Engineer: The binder covers a mostly helical surface of the ribonuclease VapC from Rhodobacterales, where hydrophobic side chains lie among charged ones. It is a nanobody, numbered sequentially along its chain rather than by an antibody scheme.

The target is: MIILDTNVLSALRRTERAPQVARWLAAQEDAALRITSITIGEIERGIAMQERRDPQFAADLRQWIDRTMLLFGARILPFGADEARIWGRLSARLGHDGADLMIAACALSHDAVIATRNIADFAPTGARLVDPFAAVP

The starting binder is: QVQLVESGGGLVQPRGSLRLSCAASGFTFSYYWMSWYRQAPGKEREMVSTIGLKGSLTNYSDSVKGRFTISRDNAKNTVYLHMNSLKPEDTAVYYCNASLPIDLPWGQGTQVTVSS

Backbone model:
Amino acid sequence: MIILDTNVLSALRRTERAPQVARWLAAQEDAALRITSITIGEIERGIAMQERRDPQFAADLRQWIDRTMLLFGARILPFGADEARIWGRLSARLGHDGADLMIAACALSHDAVIATRNIADFAPTGARLVDPFAAVP
Amino acid sequence: QVQLVESGGGLVQPRGSLRLSCAASGFTFSYYWMSWYRQAPGKEREMVSTIGLKGSLTNYSDSVKGRFTISRDNAKNTVYLHMNSLKPEDTAVYYCNASLPIDLPWGQGTQVTVSS
């Protein structure tokens, strides 16, 4: 099971900006791919912030996230009580409560790998990590 | 040049079947999650099915679930839509395009007409 973090999923919106990420993804089993409900929330927050600054871009992002949600379907991992307990322990130990800790809680709950560019942000959580941006051409 | 060419449409009787094809060129097809869309006269274009890179991640709109099957052949740069148990409500122009990434030009589409 591989959880795509928000930055990895966002990079797939435009292949010309991260062709190595698209190639890395093509090498994975589709059945192994997940995103979290936390990533949906982060993207929705970004869309809401863009509505004042660039309404057309916000509309484009909304279409994109709607399509992404249909594609993943049941592969969007919920943040339930088991994840919340892990998140609470992580938050207390690491001294913050950011969305990265919630994604890490989902990964730890499922013994999943997190695909992320932000290795340093996730490393303290003890989750298994891979950086698709560092993939060889 | 990026191209998407839909084919396989036609006139079909209710409860009939059709197989649509979409031939892709000018880009790395295997990096694109693909979808089928349809647009009936006077309606907005709607997504009916989507498929992941390897062909095992699939989803369908409620209106076509159980009747349509999406597939892809990355060696042939082609995505397919097998349509069974066709209804007059399925009458539309059918288009393929990427669902992720999303900035491909639209093709001409292929007309599917289910007689009433």

How do they meet?

Analyst: Every structure and binding outcome here is a computational prediction, not a measurement. The binder's CDR1 rests on the helix carrying target A22 and A26, while CDR2 runs from target D30 across to L71 and R75. CDR3 reaches target L12, T15 and W64. Each step is compared with the parent sequence, the best design up to that point.

Engineer: If G55Y and L57Y were made together in CDR2, would predicted binding suffer?

Analyst: Yes, severely. In the parent, both residues hydrogen-bond to target D30 through their backbones, and L57 also lies against L71 and R75. The variant has no reliable modelled placement. Two large rings may crowd this turn, but neither can be blamed individually.

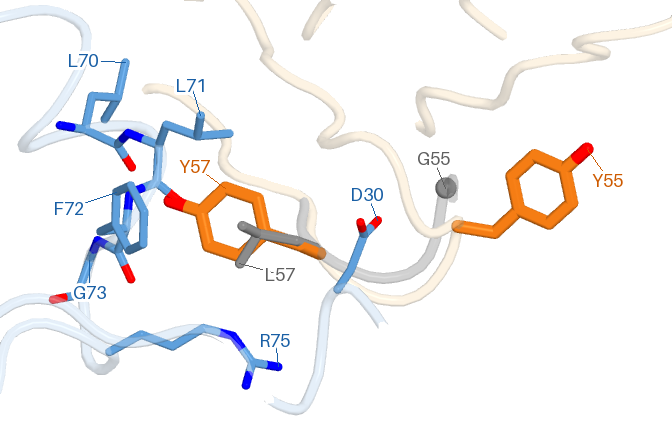
G55Y and L57Y are overlaid on the parent's pose near target D30, L71 and R75, with old side chains gray, new ones orange and target residues blue. Only one of the repeated predictions is pictured each time, with dashes for its possible hydrogen bonds; the text counts only contacts that most of the models share.

Engineer: Characterise the predicted binding outcome of I51V, also in CDR2.

Analyst: Essentially unchanged, so the parent stays. Isoleucine and valine both only graze target L71, and trimming a carbon with so little part in the interface plausibly costs little.

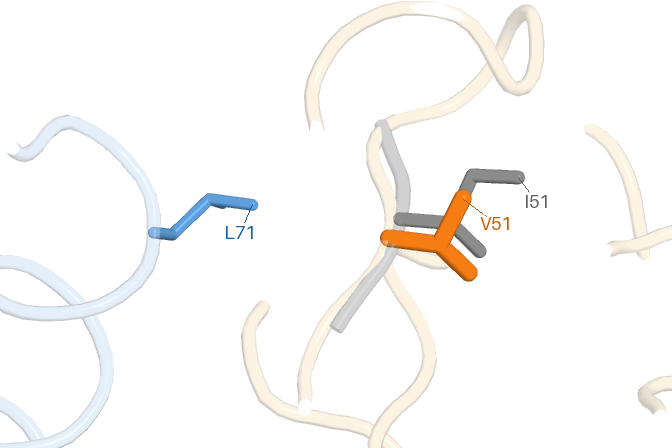
I51V is shown beside target L71.

Engineer: Can the K54W variant out-bind the parent sequence in the predictions?

Analyst: No, it falls short. Binder K54, in CDR2, hydrogen-bonds to the backbone of target A26 and contacts A27 and D30. The tryptophan variant cannot be placed with confidence. A flexible, positive side chain may suit this acidic stretch better than a rigid ring.

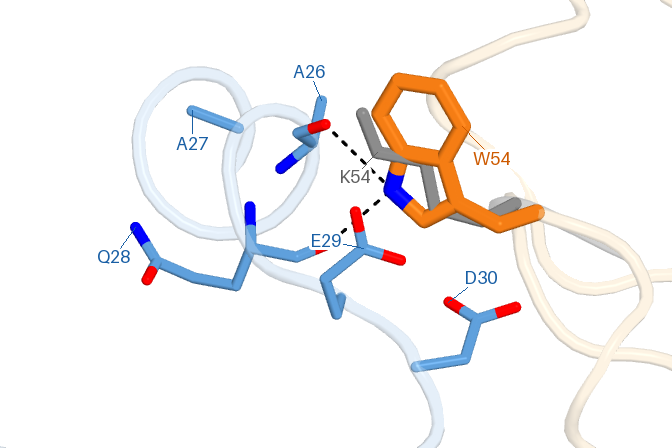
K54W is shown with target A26 through D30.

Engineer: Does G52F in CDR2 make this a better predicted binder?

Analyst: Yes, a much better one, and it becomes the parent. Glycine hardly reaches target D30 and L71, whereas phenylalanine nestles against D30, L71, F72 and R75. The ring appears to fill a vacant space, burying hydrophobic surface. Nearby, binder S56 gains a side-chain hydrogen bond to D30.

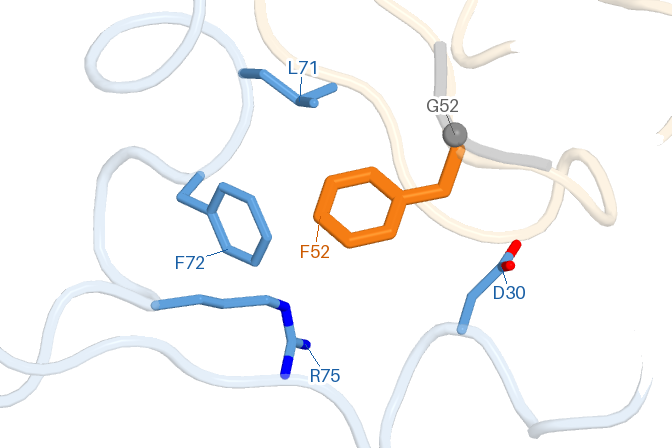
G52F is shown among target D30, L71, F72 and R75.

Engineer: Where does a variant with L53M and L57E, both in CDR2, land relative to the parent sequence?

Analyst: Above it in predicted binding, so both changes carry forward. M53 keeps the leucine's contacts with target L25 and A26, though its backbone bond to D30 goes. E57 stays against D30 and R75, adds A31, and forms a salt bridge with R75. Binder F52 now reaches target L33 too. The charge pairing looks favorable, but this step cannot divide the credit between the changes.

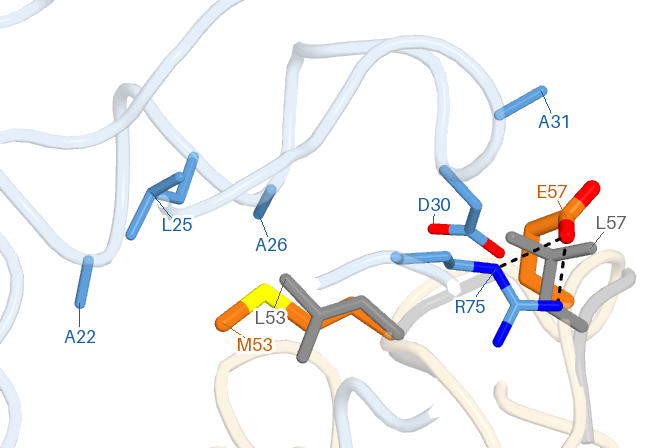
L53M and L57E are shown with target L25, A26, D30, A31 and R75.

Engineer: Would you tell me where S56L, in the same loop, stands relative to the parent sequence?

Analyst: Far behind in predicted binding. Serine hydrogen-bonds to target D30 through both backbone and side chain. Leucine keeps the backbone bond but puts hydrocarbon where the hydroxyl was. Depriving the carboxylate of a polar partner probably explains the loss, and binder K54 also lets go of target A27.

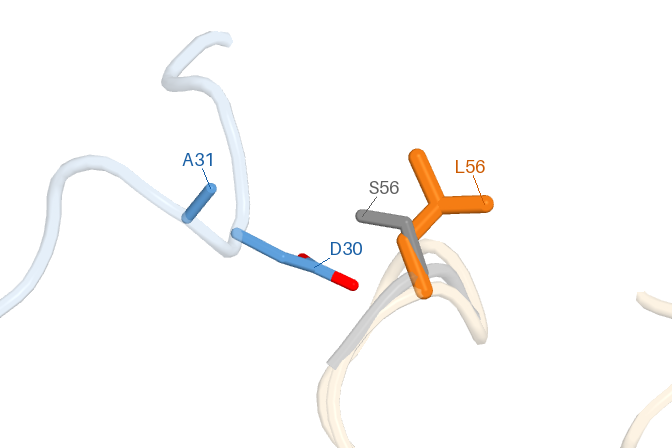
S56L is shown next to target D30 and A31.

Engineer: If F52Y in CDR2 and A98P in CDR3 were made, would modelled binding suffer?

Analyst: Yes, heavily. In the parent, F52 sits among target D30, L33, L71, F72 and R75, and A98 makes a backbone hydrogen bond to target R67. No dependable arrangement emerges for the variant. The added hydroxyl might not fit, or proline might distort the base of CDR3; the pair leaves that unresolved.

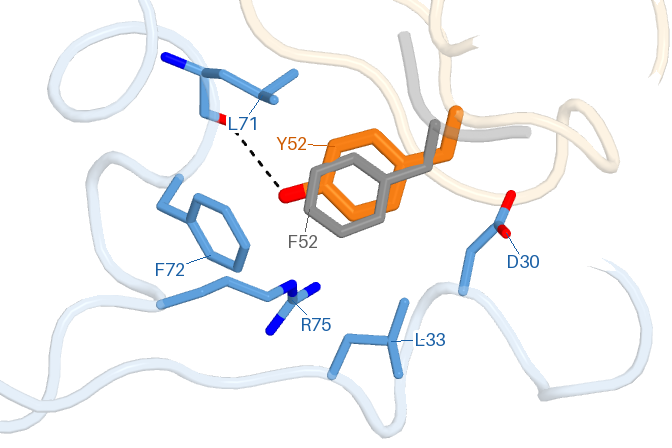
F52Y is shown with target D30, L33, L71, F72 and R75.

Engineer: Characterise the predicted outcome of F52L on its own.

Analyst: Greatly impaired binding. Leucine retains target D30 and R75 but loses L33, L71 and F72, the hydrophobic part of the pocket. Being greasy is evidently insufficient here, and the ring's reach and flat shape probably matter.

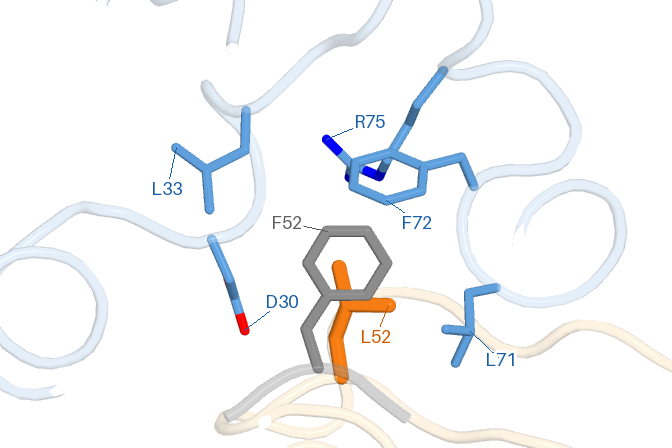
F52L is shown against target D30, L33, L71, F72 and R75.

Engineer: Can F52I out-bind the parent sequence in the model?

Analyst: No, it falls far short. Of the phenylalanine's partners, isoleucine keeps only target D30. It branches close to the backbone and seems unable to extend into the pocket. Binder Y31 also loses touch with target A22 and R23.

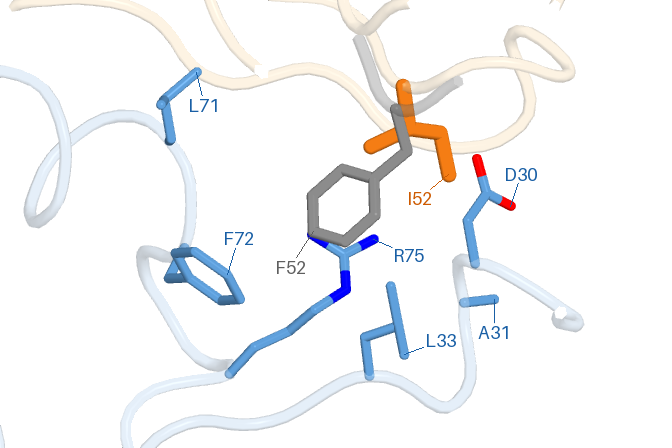
F52I is shown near target D30, L33, L71, F72 and R75.

Engineer: Do G55R and N59D together in CDR2 make a better predicted binder?

Analyst: No, a much worse one. The parent's G55 bonds through its backbone to target D30, and N59 hydrogen-bonds to the backbone of target L70. The variant's position is too uncertain to read contacts from. Arginine could strain a turn suited to glycine, and aspartate lacks asparagine's hydrogen-bond donor, so either could be responsible.

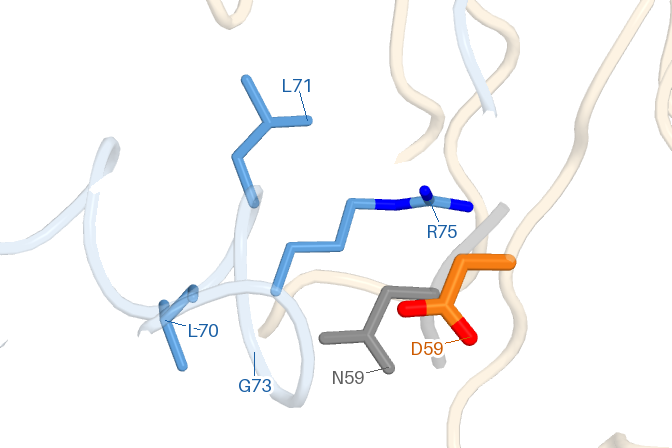
N59D is shown with target L70, L71, G73 and R75.

Engineer: Where is P101Y, in CDR3, predicted to land relative to the parent sequence?

Analyst: Above it, and it becomes the new parent. Proline touches target L12, R14 and T15. Tyrosine lies along R14, T15 and E16, hydrogen-bonds to E16, and makes a backbone-to-backbone bond with L12. Replacing proline frees a backbone NH and adds a ring with a polar tip, both of which likely suit this partly charged edge.

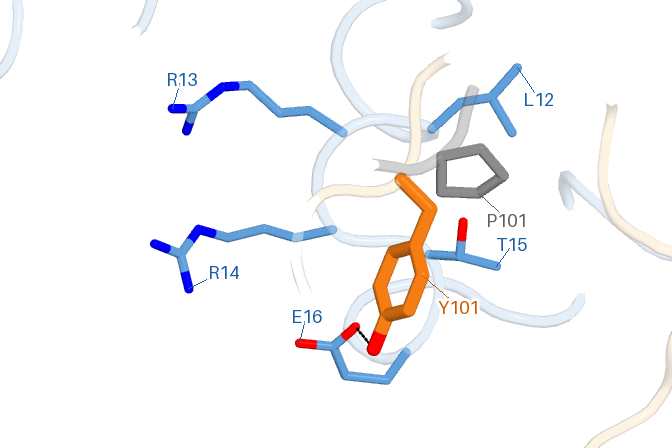
P101Y is shown alongside target L12 through E16.

Engineer: Where does F52G stand relative to this parent sequence?

Analyst: Far behind in predicted binding. Restoring the original glycine gives up target L33, L71, F72 and R75, leaving only a brush with D30. Binder W33 picks up L33, but neither that nor the other changes carried forward seem able to make up for the missing ring.

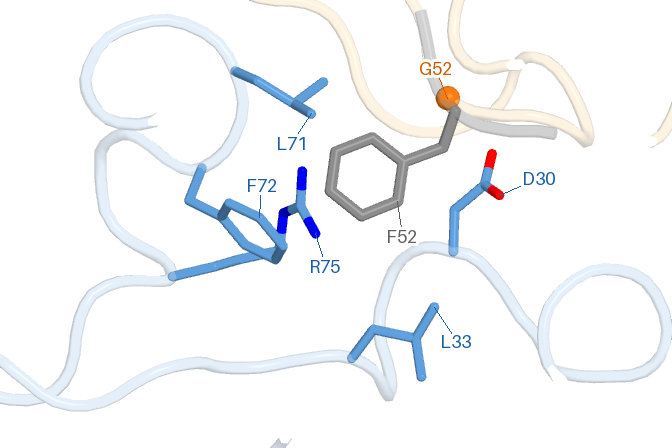
F52G is shown with target D30, L33, L71, F72 and R75.

Engineer: If L100D were made in CDR3, would predicted binding suffer?

Analyst: Yes, it would. In this parent, L100 rests against target W64, R67, T68 and L71, with a backbone hydrogen bond to W64. Aspartate only skims L12, R13 and W64. A short, charged side chain is probably a poor match for this largely nonpolar patch, even with arginines nearby.

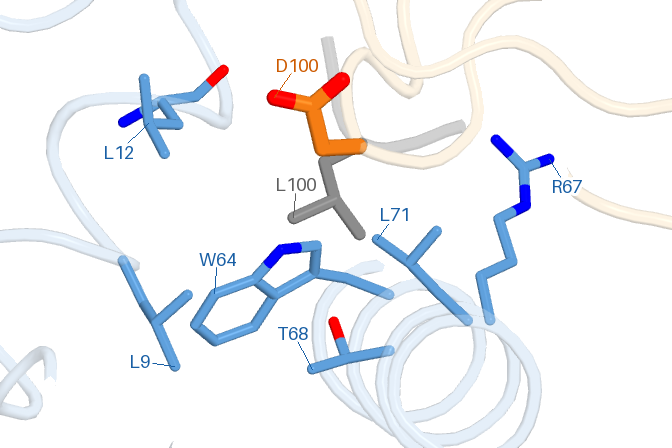
L100D is shown near target L12, W64, R67, T68 and L71.

Engineer: Characterise the modelled outcome of F52H.

Analyst: Strongly impaired binding. Histidine holds on to target D30 but loses L33, L71, F72 and R75, and binder W33 loses target L12 and F72. Its ring is flat but smaller and more polar, which suggests the pocket needs size and hydrophobicity as well as aromatic character.

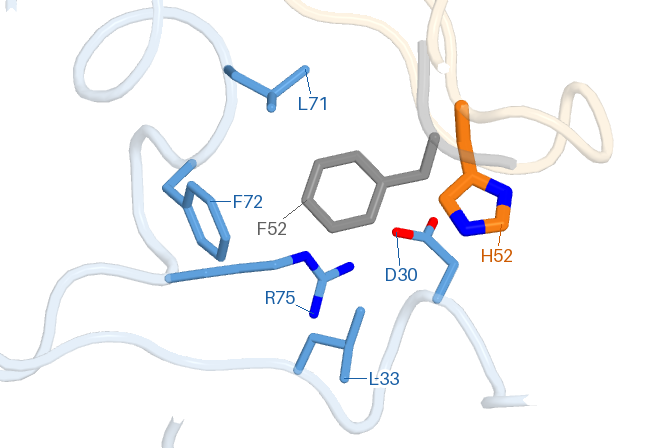
F52H is shown among target D30, L33, L71, F72 and R75.

Engineer: Can E57I in CDR2 out-bind the parent sequence in the predictions?

Analyst: No, it roughly ties, and E57 stays. Isoleucine touches target D30, A31 and R75 just as glutamate does, without the salt bridge to R75. That charge pair therefore looks dispensable. Covering this surface may matter more, or the extra hydrocarbon may offset the lost bridge.

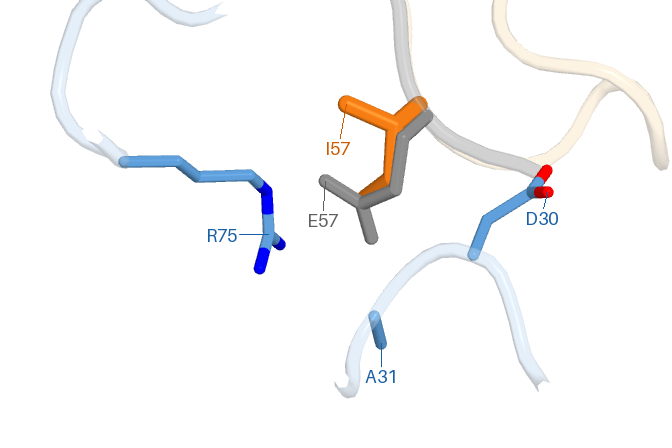
E57I is shown beside target D30, A31 and R75.

Engineer: Does I102M in CDR3 make this a better predicted binder?

Analyst: No, it is about the same, so I102 remains. Isoleucine contacts target R13 and R14 and forms a backbone-to-backbone bond with R13. Methionine lies against Q63, W64 and R67 instead, apparently trading one set of contacts for a comparable one.

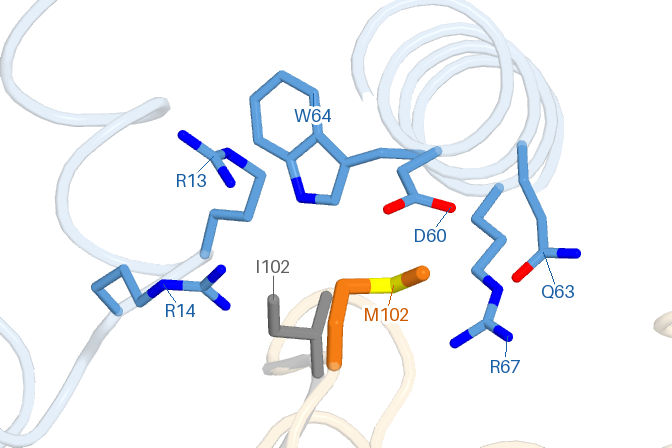
I102M is shown with target R13, R14, Q63, W64 and R67.

Engineer: Where does M53W, in CDR2, land relative to the parent sequence?

Analyst: Far below it in predicted binding. Tryptophan keeps methionine's contacts with target L25 and A26 and even adds L33, so its own contacts do not explain the drop. Its bulk may disturb the loop, since binder K54 loses contact with target Q28 and binder N59 no longer rests against target L70.

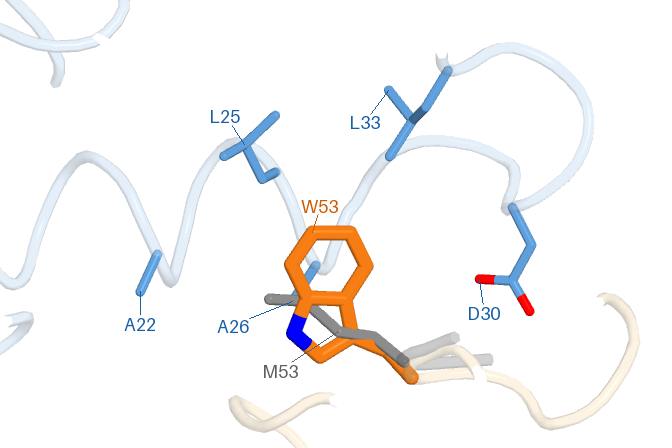
M53W is shown near target L25, A26, D30 and L33.

Engineer: Would you tell me where I102V, in CDR3, stands relative to the parent sequence?

Analyst: About level in predicted binding, and the parent is kept. Valine preserves the backbone bond with target R13 and the contacts with R13 and R14, so isoleucine's extra carbon seems to add little.

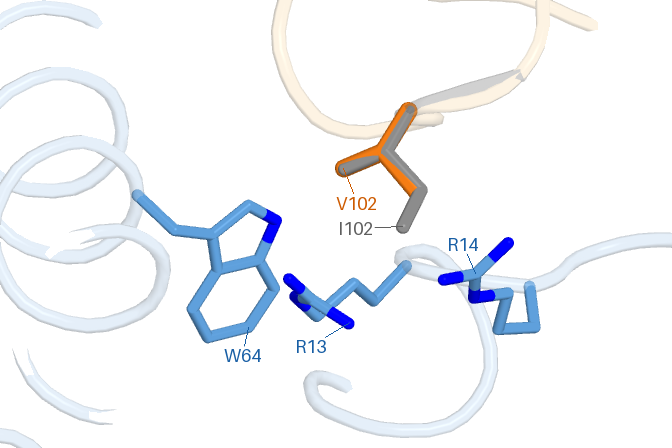
I102V is shown next to target R13, R14 and W64.

Engineer: Which design is best overall?

Analyst: The one carrying G52F, L53M, L57E and P101Y. It is predicted to bind far better than the starting binder, with a confidently modelled interface.

Its sequence is: QVQLVESGGGLVQPRGSLRLSCAASGFTFSYYWMSWYRQAPGKEREMVSTIFMKGSETNYSDSVKGRFTISRDNAKNTVYLHMNSLKPEDTAVYYCNASLYIDLPWGQGTQVTVSS

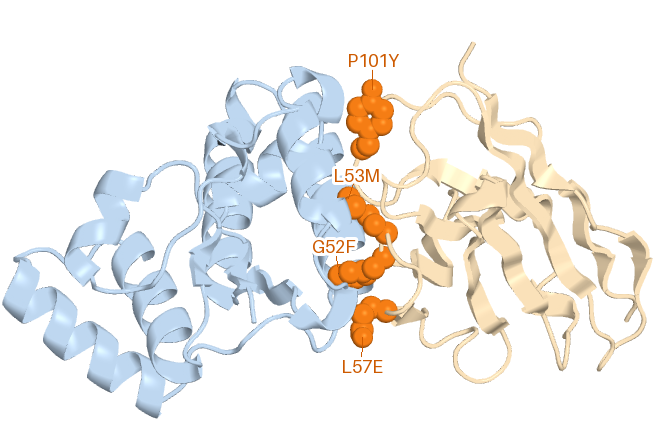
The whole final complex is shown with the target pale blue, the binder pale orange and the side chains that differ from the start as orange spheres.

Engineer: What does this target want from a binder?

Analyst: Above all, the predictions favor phenylalanine at binder position 52, filling the pocket formed by target D30, L33, L71, F72 and R75. Glycine, leucine, isoleucine and histidine all do far worse there. Around it, they favor a CDR2 turn that hydrogen-bonds to target D30, with lysine at 54 and a small hydroxyl-bearing side chain at 56. Position 53 does well with a flexible hydrophobic residue against target L25 and A26. G55 and N59 are sensible to keep, though neither is changed alone.

In CDR3, the predictions favor leucine at 100 against target W64 and L71, and tyrosine at 101 bonding to target L12 and E16. There is latitude at binder positions 51 and 102 for similar hydrophobic residues, and at 57 for glutamate or isoleucine. They argue against tryptophan at 53 or 54, leucine in place of the hydroxyl at 56, and aspartate at 100.